# Side-chain swaps in an antibody Fv against Group-specific protein

The target is Group-specific protein: MRYELFSVSGDHITTFESAWRFQEGEQIFVHDDQTKRNFIIIRLTHDVFQQNKHVIRLYCQEKKVYA

The starting Fv, numbered sequentially along each chain: VH: EVQLVESGGGLVQPGGSLRLSCAASGFTLIISSINWVRQAPGKGLEWVGEIYIFRYGSTTHYAESVKGRFTISRDDSKNSLYLQMNSLKTEDTAVYYCARIPMGSDGGSEGRLGMDPWGQGTTVTVSS VL: DIVMTQTPLSLSVTPGQPASISCKSSQSLLSFFGMHFLNWVLQKPGQSPQRLIYERSKRFSGVPDRFSGSGSGTDFTLKISRVEAEDVGVYYCMQAMDGITFGQGTKLEIK

Predicted structure:
Amino acid sequence: MRYELFSVSGDHITTFESAWRFQEGEQIFVHDDQTKRNFIIIRLTHDVFQQNKHVIRLYCQEKKVYA
Amino acid sequence: EVQLVESGGGLVQPGGSLRLSCAASGFTLIISSINWVRQAPGKGLEWVGEIYIFRYGSTTHYAESVKGRFTISRDDSKNSLYLQMNSLKTEDTAVYYCARIPMGSDGGSEGRLGMDPWGQGTTVTVSS
Amino acid sequence: DIVMTQTPLSLSVTPGQPASISCKSSQSLLSFFGMHFLNWVLQKPGQSPQRLIYERSKRFSGVPDRFSGSGSGTDFTLKISRVEAEDVGVYYCMQAMDGITFGQGTKLEIK
Repeated sequence: MRYELFSVSGDHITTFESAWRFQEGEQIFVHDDQTKRNFIIIRLTHDVFQQNKHVIRLYCQEKKVYA
Repeated sequence: EVQLVESGGGLVQPGGSLRLSCAASGFTLIISSINWVRQAPGKGLEWVGEIYIFRYGSTTHYAESVKGRFTISRDDSKNSLYLQMNSLKTEDTAVYYCARIPMGSDGGSEGRLGMDPWGQGTTVTVSS
Repeated sequence: DIVMTQTPLSLSVTPGQPASISCKSSQSLLSFFGMHFLNWVLQKPGQSPQRLIYERSKRFSGVPDRFSGSGSGTDFTLKISRVEAEDVGVYYCMQAMDGITFGQGTKLEIK
């Protein structure tokens, strides 16, 4: 399944493929080379485009780590 | 039935420490945000911090006014959450509430991202 | 941080009359998928806060239908169509879009 990760405001975060069926309230860590960002899934949508292209969009809140 | 009960409030001198407890019952803590909110005498509600509990761990976040002084933790053996308050100041005098924000749903939960339930509160007085 | 500003800070109402409370946020509370991250909370005298409205306009179970929430983006309103004596207390708006912040509160009294 193709997933697109967005902020709740609609900013694109990342795109990935997974066989896992994510649910609202689950956590996703997005790793960069030197950083790890923590996201909580608030809303999930199924988006179907022309040519039967299916994408699942995950709208997330970032839980920032404060020192 | 979901319930939260605070305890551990009392009188303490400036610079002292106190640990508050929030006992949880009737719900799964996974996929929940448990928040500490305080109310100084005659004042409004002020968010203090949260613990977000996910399947294999938890993360904590704090208001700027309490960072480095307050720590939220979980004790699985007692089904409780704690607010450890160090280096207390007179401006920390308040009633302290714990409150849940449900983050996940099993098919359209009522009150998602709302605060429900609230505990009854525990009073902390910081004075010389 | 998202700043929440309530007006008025105090309101005195004759029983049976309507009441209206405004809440403004410093940033939009509207998500890309149409949900508003705005809540209303009531604190009755001598009690802990209690749930009232979530997602801008949805009443929690047990909340009378004389309470209604409305607004968009950054401007929100709580209305009580006919104030009753049990409605006395302090009303707070609360945002849950980025962290948690409360408005200053609006004290509702019966005159």

All structures and binding effects here are computed, not measured.

## VH I31N

VH I31, in CDR-H1, rests against target G25 and is swapped for polar asparagine. Predicted affinity is essentially unchanged, so the starting design remains the parent. VH N31 keeps the contact, suggesting that this spot does not require a hydrophobic side chain.

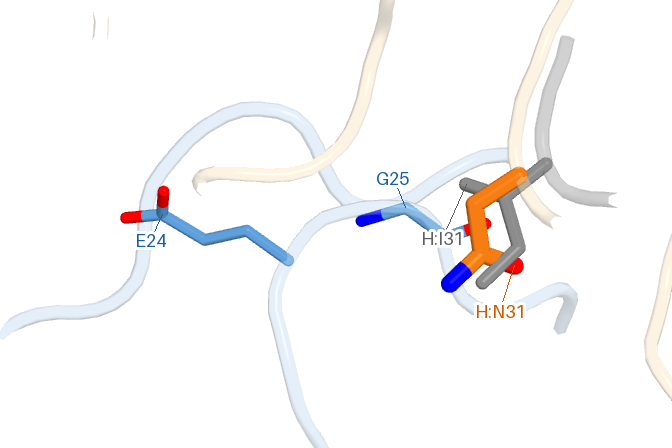
VH I31N near target E24 and G25, with the old side chain gray, the new one orange and target residues blue. Only one of the repeated predictions is pictured each time, with dashes for its possible hydrogen bonds; only those that persist from model to model count as bonds in the text.

## VH R112F

VH R112, in CDR-H3, forms a salt bridge with target E24 and hydrogen-bonds to the I42 backbone, but lies near positively charged R43. With phenylalanine, the variant is predicted to bind about as tightly and is set aside. The ring packs against target I42, which, along with relief of charge repulsion, may offset the lost polar bonds.

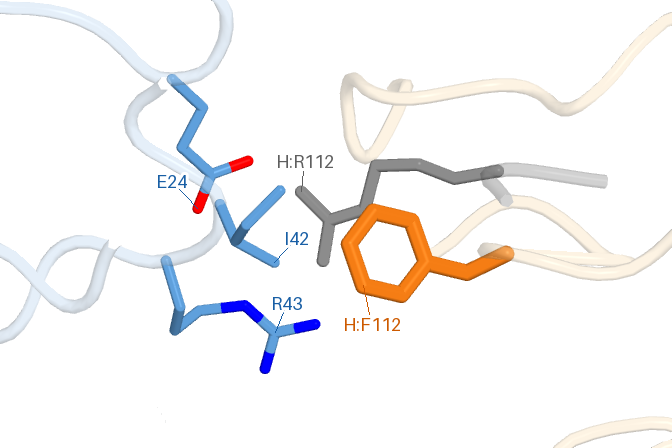
VH R112F with target E24, I42 and R43.

## VH E50D

This swap shortens the CDR-H2 acid that pairs with target K63. Predicted affinity holds steady, and the parent stays. VH D50 makes no lasting target contact, so the salt bridge appears to contribute little net benefit here.

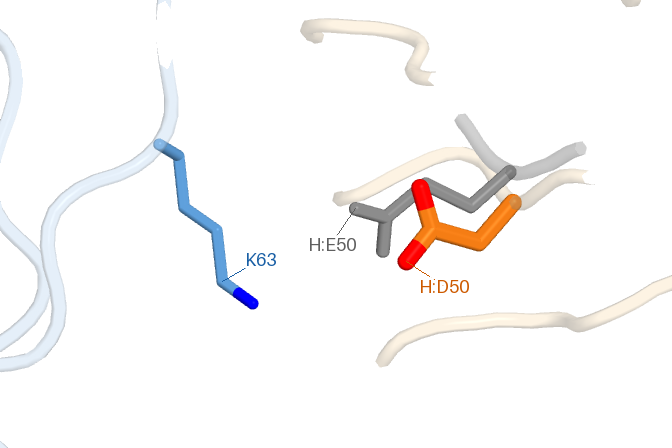
VH E50D beside target K63.

## VH L113V

VH L113, in CDR-H3, leans on target I42. Swapping in valine is expected to leave affinity much as it is, and leucine is retained. The shorter side chain loses the contact, while VH F54 gains one with target I40, possibly compensating.

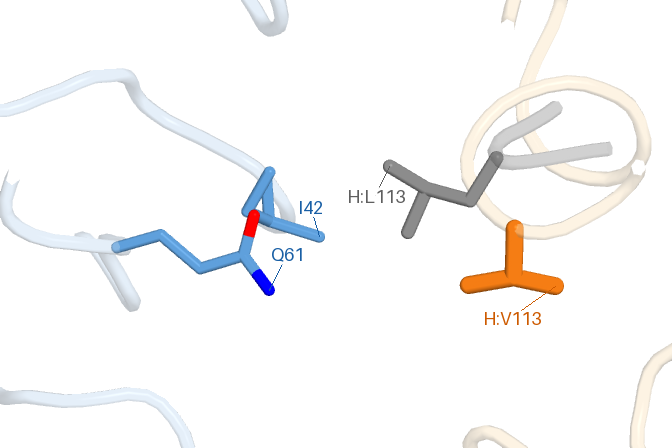
VH L113V with target I42 and Q61.

## VH F54L, VH R112K and VL F33L

In the parent, VH F54 touches target Q27, VH R112 bonds to target E24 and I42, and VL F33 covers target V8, R43 and Y59. Predicted affinity falls sharply, and the swaps are dropped. The variant cannot be placed reliably on the target, so contacts cannot explain the loss or single out a swap.

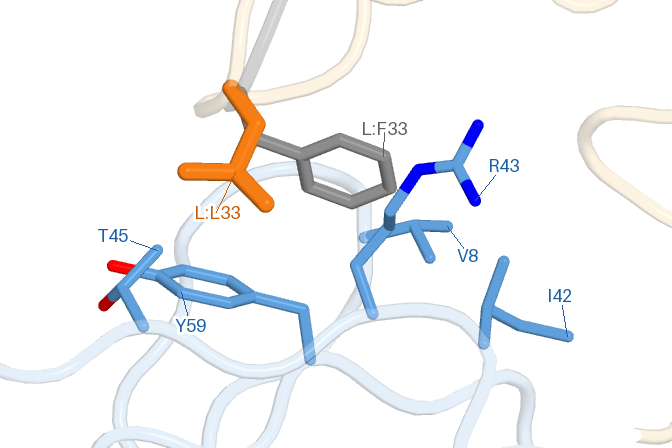
VL F33L with target V8, I42, R43, T45 and Y59.

## VH M103Y

VH M103, in CDR-H3, only grazes target E24, G25, I40 to I42, and Q61. With tyrosine, the variant is predicted to bind more tightly and becomes the parent.

VH Y103 packs against target I40, I42 and K63 and hydrogen-bonds to K63, although VH H61 loses its bond to the target K64 backbone. Tyrosine probably suits this mixed surface because it offers a broad ring to the strand's isoleucines and a polar tip to the neighboring lysine.

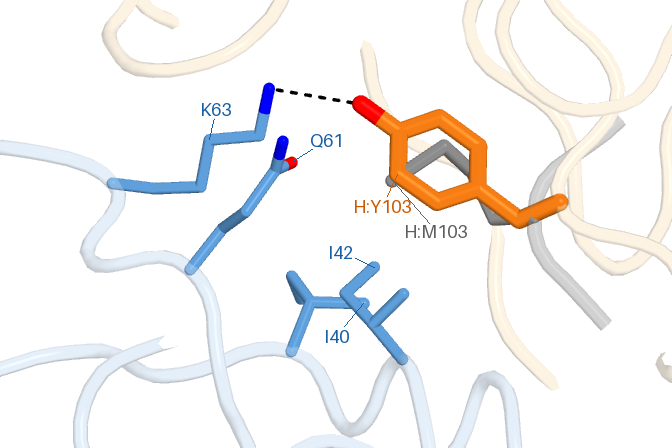
VH M103Y with target I40, I42, Q61 and K63.

## VL M35L

Branched leucine replaces VL M35, a CDR-L1 residue with no persistent target contact. The modelled interface deteriorates, so methionine stays. Leucine makes no steady contact either, but nearby VL F37 loses its packing against target V8 and I42. The effect may therefore be indirect, with branching disturbing how the loop presents its neighbors.

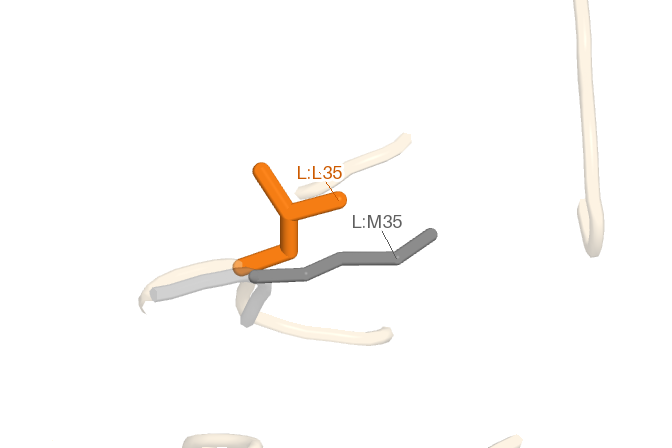
VL M35L, with no target residue close enough to be drawn.

## VH F54A

VH F54, in CDR-H2, lies against target Q27, and alanine removes its ring. Predicted affinity rises, and the swap is carried forward.

VH A54 still touches target Q27, and VH Y52 now reaches it too. VH R112 also no longer sits close to target R43. A plausible reading is that the bulky ring keeps the loop from settling against this polar strand residue.

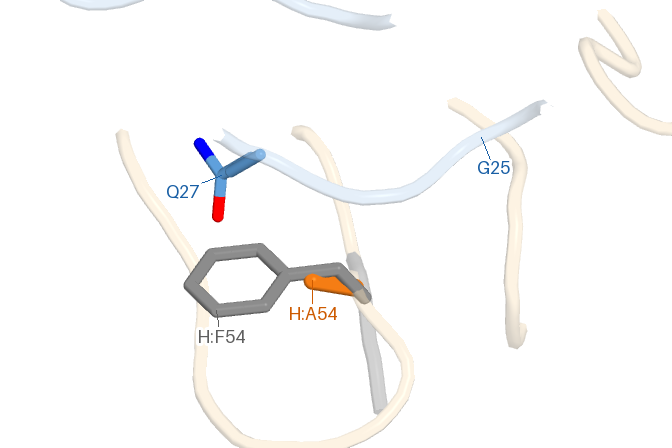
VH F54A with target G25 and Q27.

## VL S31A

VL S31, in CDR-L1, contacts target V8, and alanine deletes its hydroxyl. Predicted affinity barely moves, leaving the parent in place. VL A31 keeps the contact while others shift in both directions, so the hydroxyl seems dispensable.

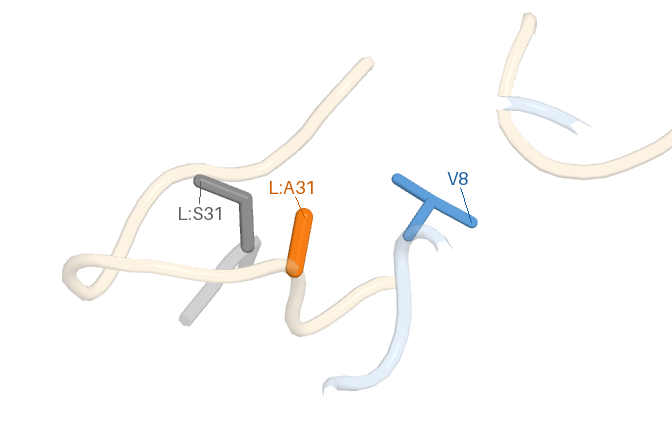
VL S31A beside target V8.

## VH I31N, VL S31A and VL G99Y

VH I31 touches target G25 and VL S31 touches target V8, while VL G99, in CDR-L3, has no regular partner. Together, the swaps are expected to enhance affinity, and all three pass into the new parent.

Both residues at position 31 keep their contacts. VL Y99 packs against target K63, K64 and Y66 and hydrogen-bonds to the K64 backbone. Among other shifts, VH Y103 gains a hydrogen bond to target Q61. The new tyrosine's reach onto the target's C-terminal loop is the likeliest explanation, since the other swaps are each neutral alone, but no variant isolates it.

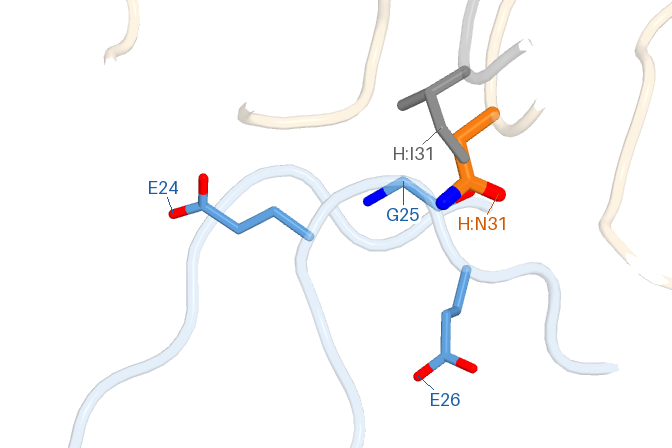
VH I31N with target E24, G25 and E26.

## VH E50I, VL F33M and VL E55Q

VH E50 pairs with target K63, VL F33 lies across target R43, T45 and Y59, and VL E55, in CDR-L2, brushes target R43. This variant is predicted to bind far more weakly and is discarded. No dependable binding geometry emerges. Removing two acids near basic target residues could be costly, as could losing the ring, but these effects cannot be separated.

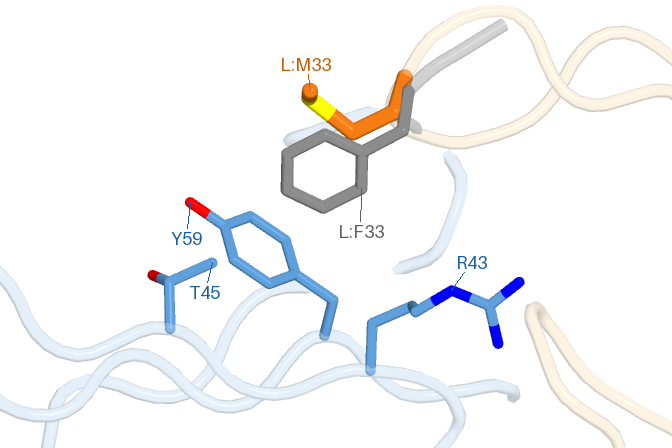
VL F33M laid onto the parent's pose, with target R43, T45 and Y59.

## VH E50Q, VH S105P and VL M97L

VH E50 forms the salt bridge to target K63, and VH S105, in CDR-H3, hydrogen-bonds to target E24. VL M97 touches target V8 and bonds through its backbone to target Q61. The modelled interface deteriorates severely, and the parent is kept. The new contacts are too uncertain to read. Proline removes a hydroxyl and constrains the loop, which might matter, but either accompanying swap could contribute.

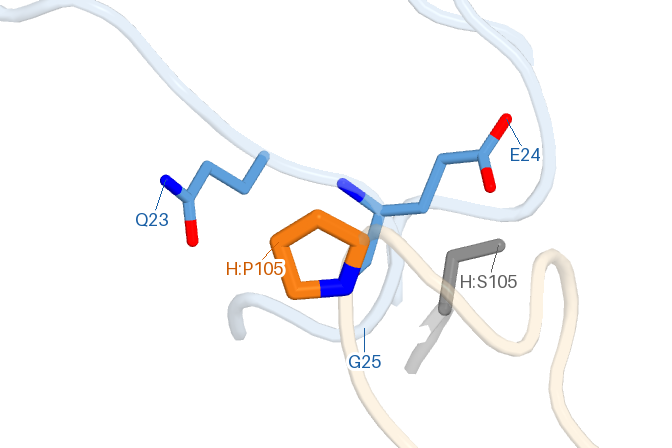
VH S105P laid onto the parent's pose, with target Q23, E24 and G25.

## VL A96F

VL A96, in CDR-L3, hydrogen-bonds to target Q61 through its backbone. Phenylalanine leaves predicted affinity about level and is not adopted. The bond survives and the ring adds no target contact, consistent with a position that works through its main chain.

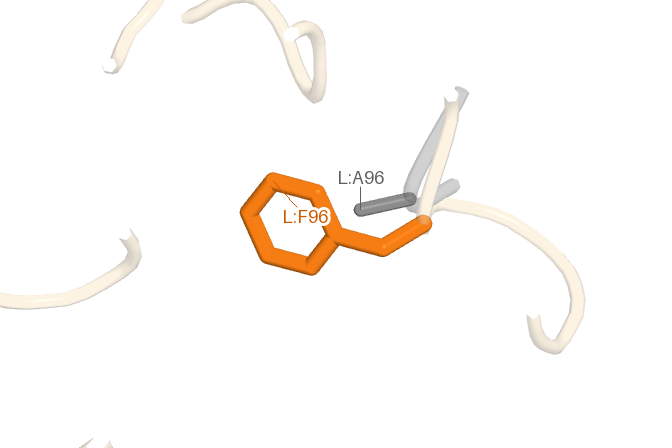
VL A96F, with no target residue close enough to be drawn.

## VH Y52W, VH Y103D and VL F37Y

VH Y52 bonds to the target G25 backbone and touches I40. VH Y103 engages target I40, I42, Q61 and K63, while VL F37 meets target V8. Predicted affinity falls steeply, and none of the swaps is kept. Without a trustworthy model of the complex, the cause stays open. Putting a short, charged aspartate beside two isoleucines is one suspect, and crowding from the two enlarged aromatics is another.

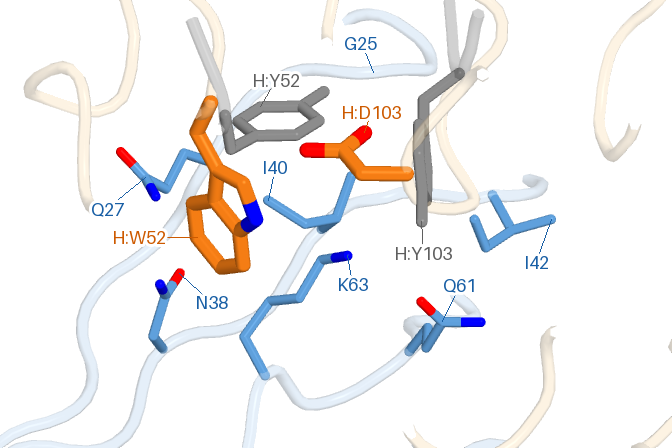
VH Y103D and VH Y52W laid onto the parent's pose, with target residues including G25, I40, I42, Q61 and K63.

## VH E50D, VH L113F and VL F32M

VH E50 pairs with target K63, and VH L113 contacts target I42. VL F32 nestles among target S7, V8, I42, Y59 and C60, sharing a backbone hydrogen bond with V8. The combination is expected to reduce affinity, so the parent stands.

VH D50 loses the salt bridge, while VH F113 still reaches target I42. VL M32 keeps the backbone bond but trades target S7, I42 and C60 for S9 and G10. Because VH E50D alone is neutral in an earlier parent, altered packing may be responsible, though no single swap can be blamed.

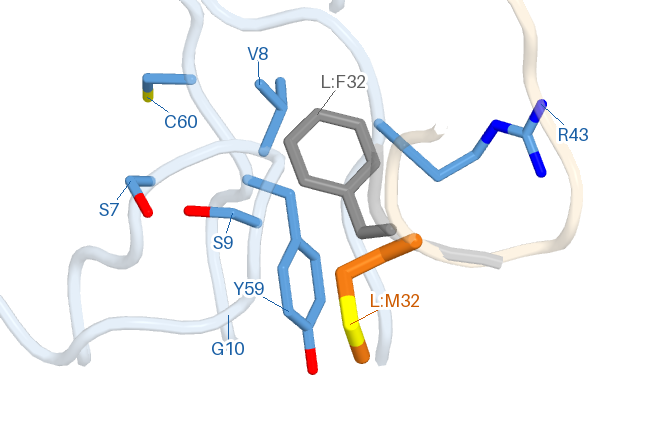
VL F32M with target S7, V8, S9, G10, R43, Y59 and C60.

## VH Y52F

This swap removes the hydroxyl from VH Y52, which bonds to the target G25 backbone and rests on I40. The variant is predicted to bind about as well as the parent, which is retained. VH F52 loses the bond but packs against target Q27 and I40, suggesting that ring contacts can make up the difference.

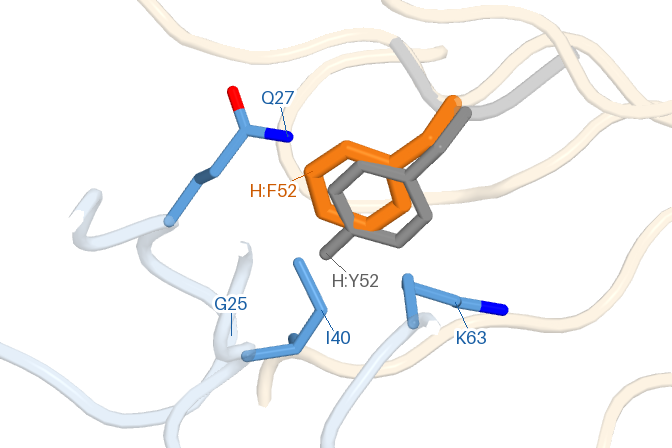
VH Y52F with target G25, Q27, I40 and K63.

## VH N31G

Glycine removes the side chain of VH N31, which sits against target G25. Little change in affinity is expected, and asparagine stays. VH G31 only skims target G25. With isoleucine, asparagine and glycine all tolerated, this position probably contributes little.

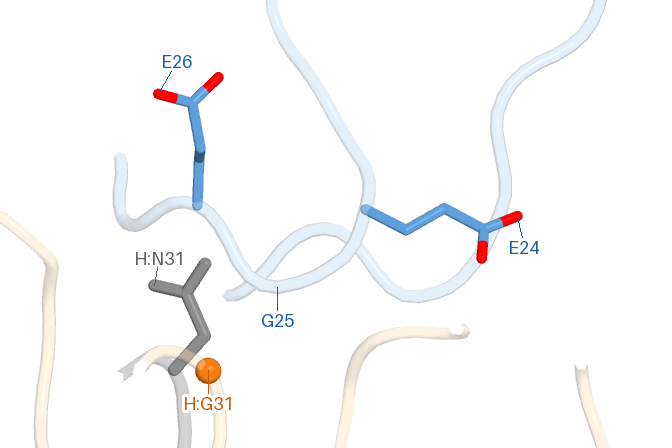
VH N31G with target E24, G25 and E26.

## The resulting design

The best design carries VH I31N, F54A and M103Y with VL S31A and G99Y. It is predicted to bind far more tightly than the start, and its interface is modelled with confidence.

Its sequence: VH: EVQLVESGGGLVQPGGSLRLSCAASGFTLINSSINWVRQAPGKGLEWVGEIYIARYGSTTHYAESVKGRFTISRDDSKNSLYLQMNSLKTEDTAVYYCARIPYGSDGGSEGRLGMDPWGQGTTVTVSS VL: DIVMTQTPLSLSVTPGQPASISCKSSQSLLAFFGMHFLNWVLQKPGQSPQRLIYERSKRFSGVPDRFSGSGSGTDFTLKISRVEAEDVGVYYCMQAMDYITFGQGTKLEIK

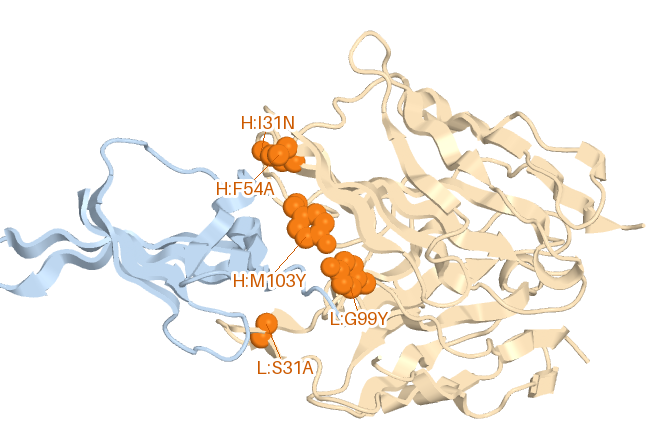
The final complex, with the target pale blue, the binder pale orange and side chains that differ from the start as orange spheres.

## What this target wants from a binder

The predictions favor aromatic side chains that combine packing with hydrogen bonding. The clearest case is tyrosine at VH 103, over target I40, I42 and K63. Tyrosine at VL 99 probably plays a similar part on the loop from target K63 to Y66. Beside target Q27, small alanine is preferred to phenylalanine at VH 54, while VH 52 accepts tyrosine or phenylalanine.

Hydrophobic VL F32, F33, M35, F37 and M97 cover the patch around target V8, I42, R43 and Y59 in the final model, and the backbones of VL 96 and 97 hold target Q61. The salt bridges from VH E50 and R112 each appear replaceable in the starting design, and VH 31, VH 113, VL 31 and VL 96 tolerate the single swaps tried.

The predictions argue against leucine at VL 35. They also suggest caution over removing the rings at VL 32 or 33, neutralizing VH E50, or placing aspartate at VH 103 or proline at VH 105, although these are seen only in combination with other swaps.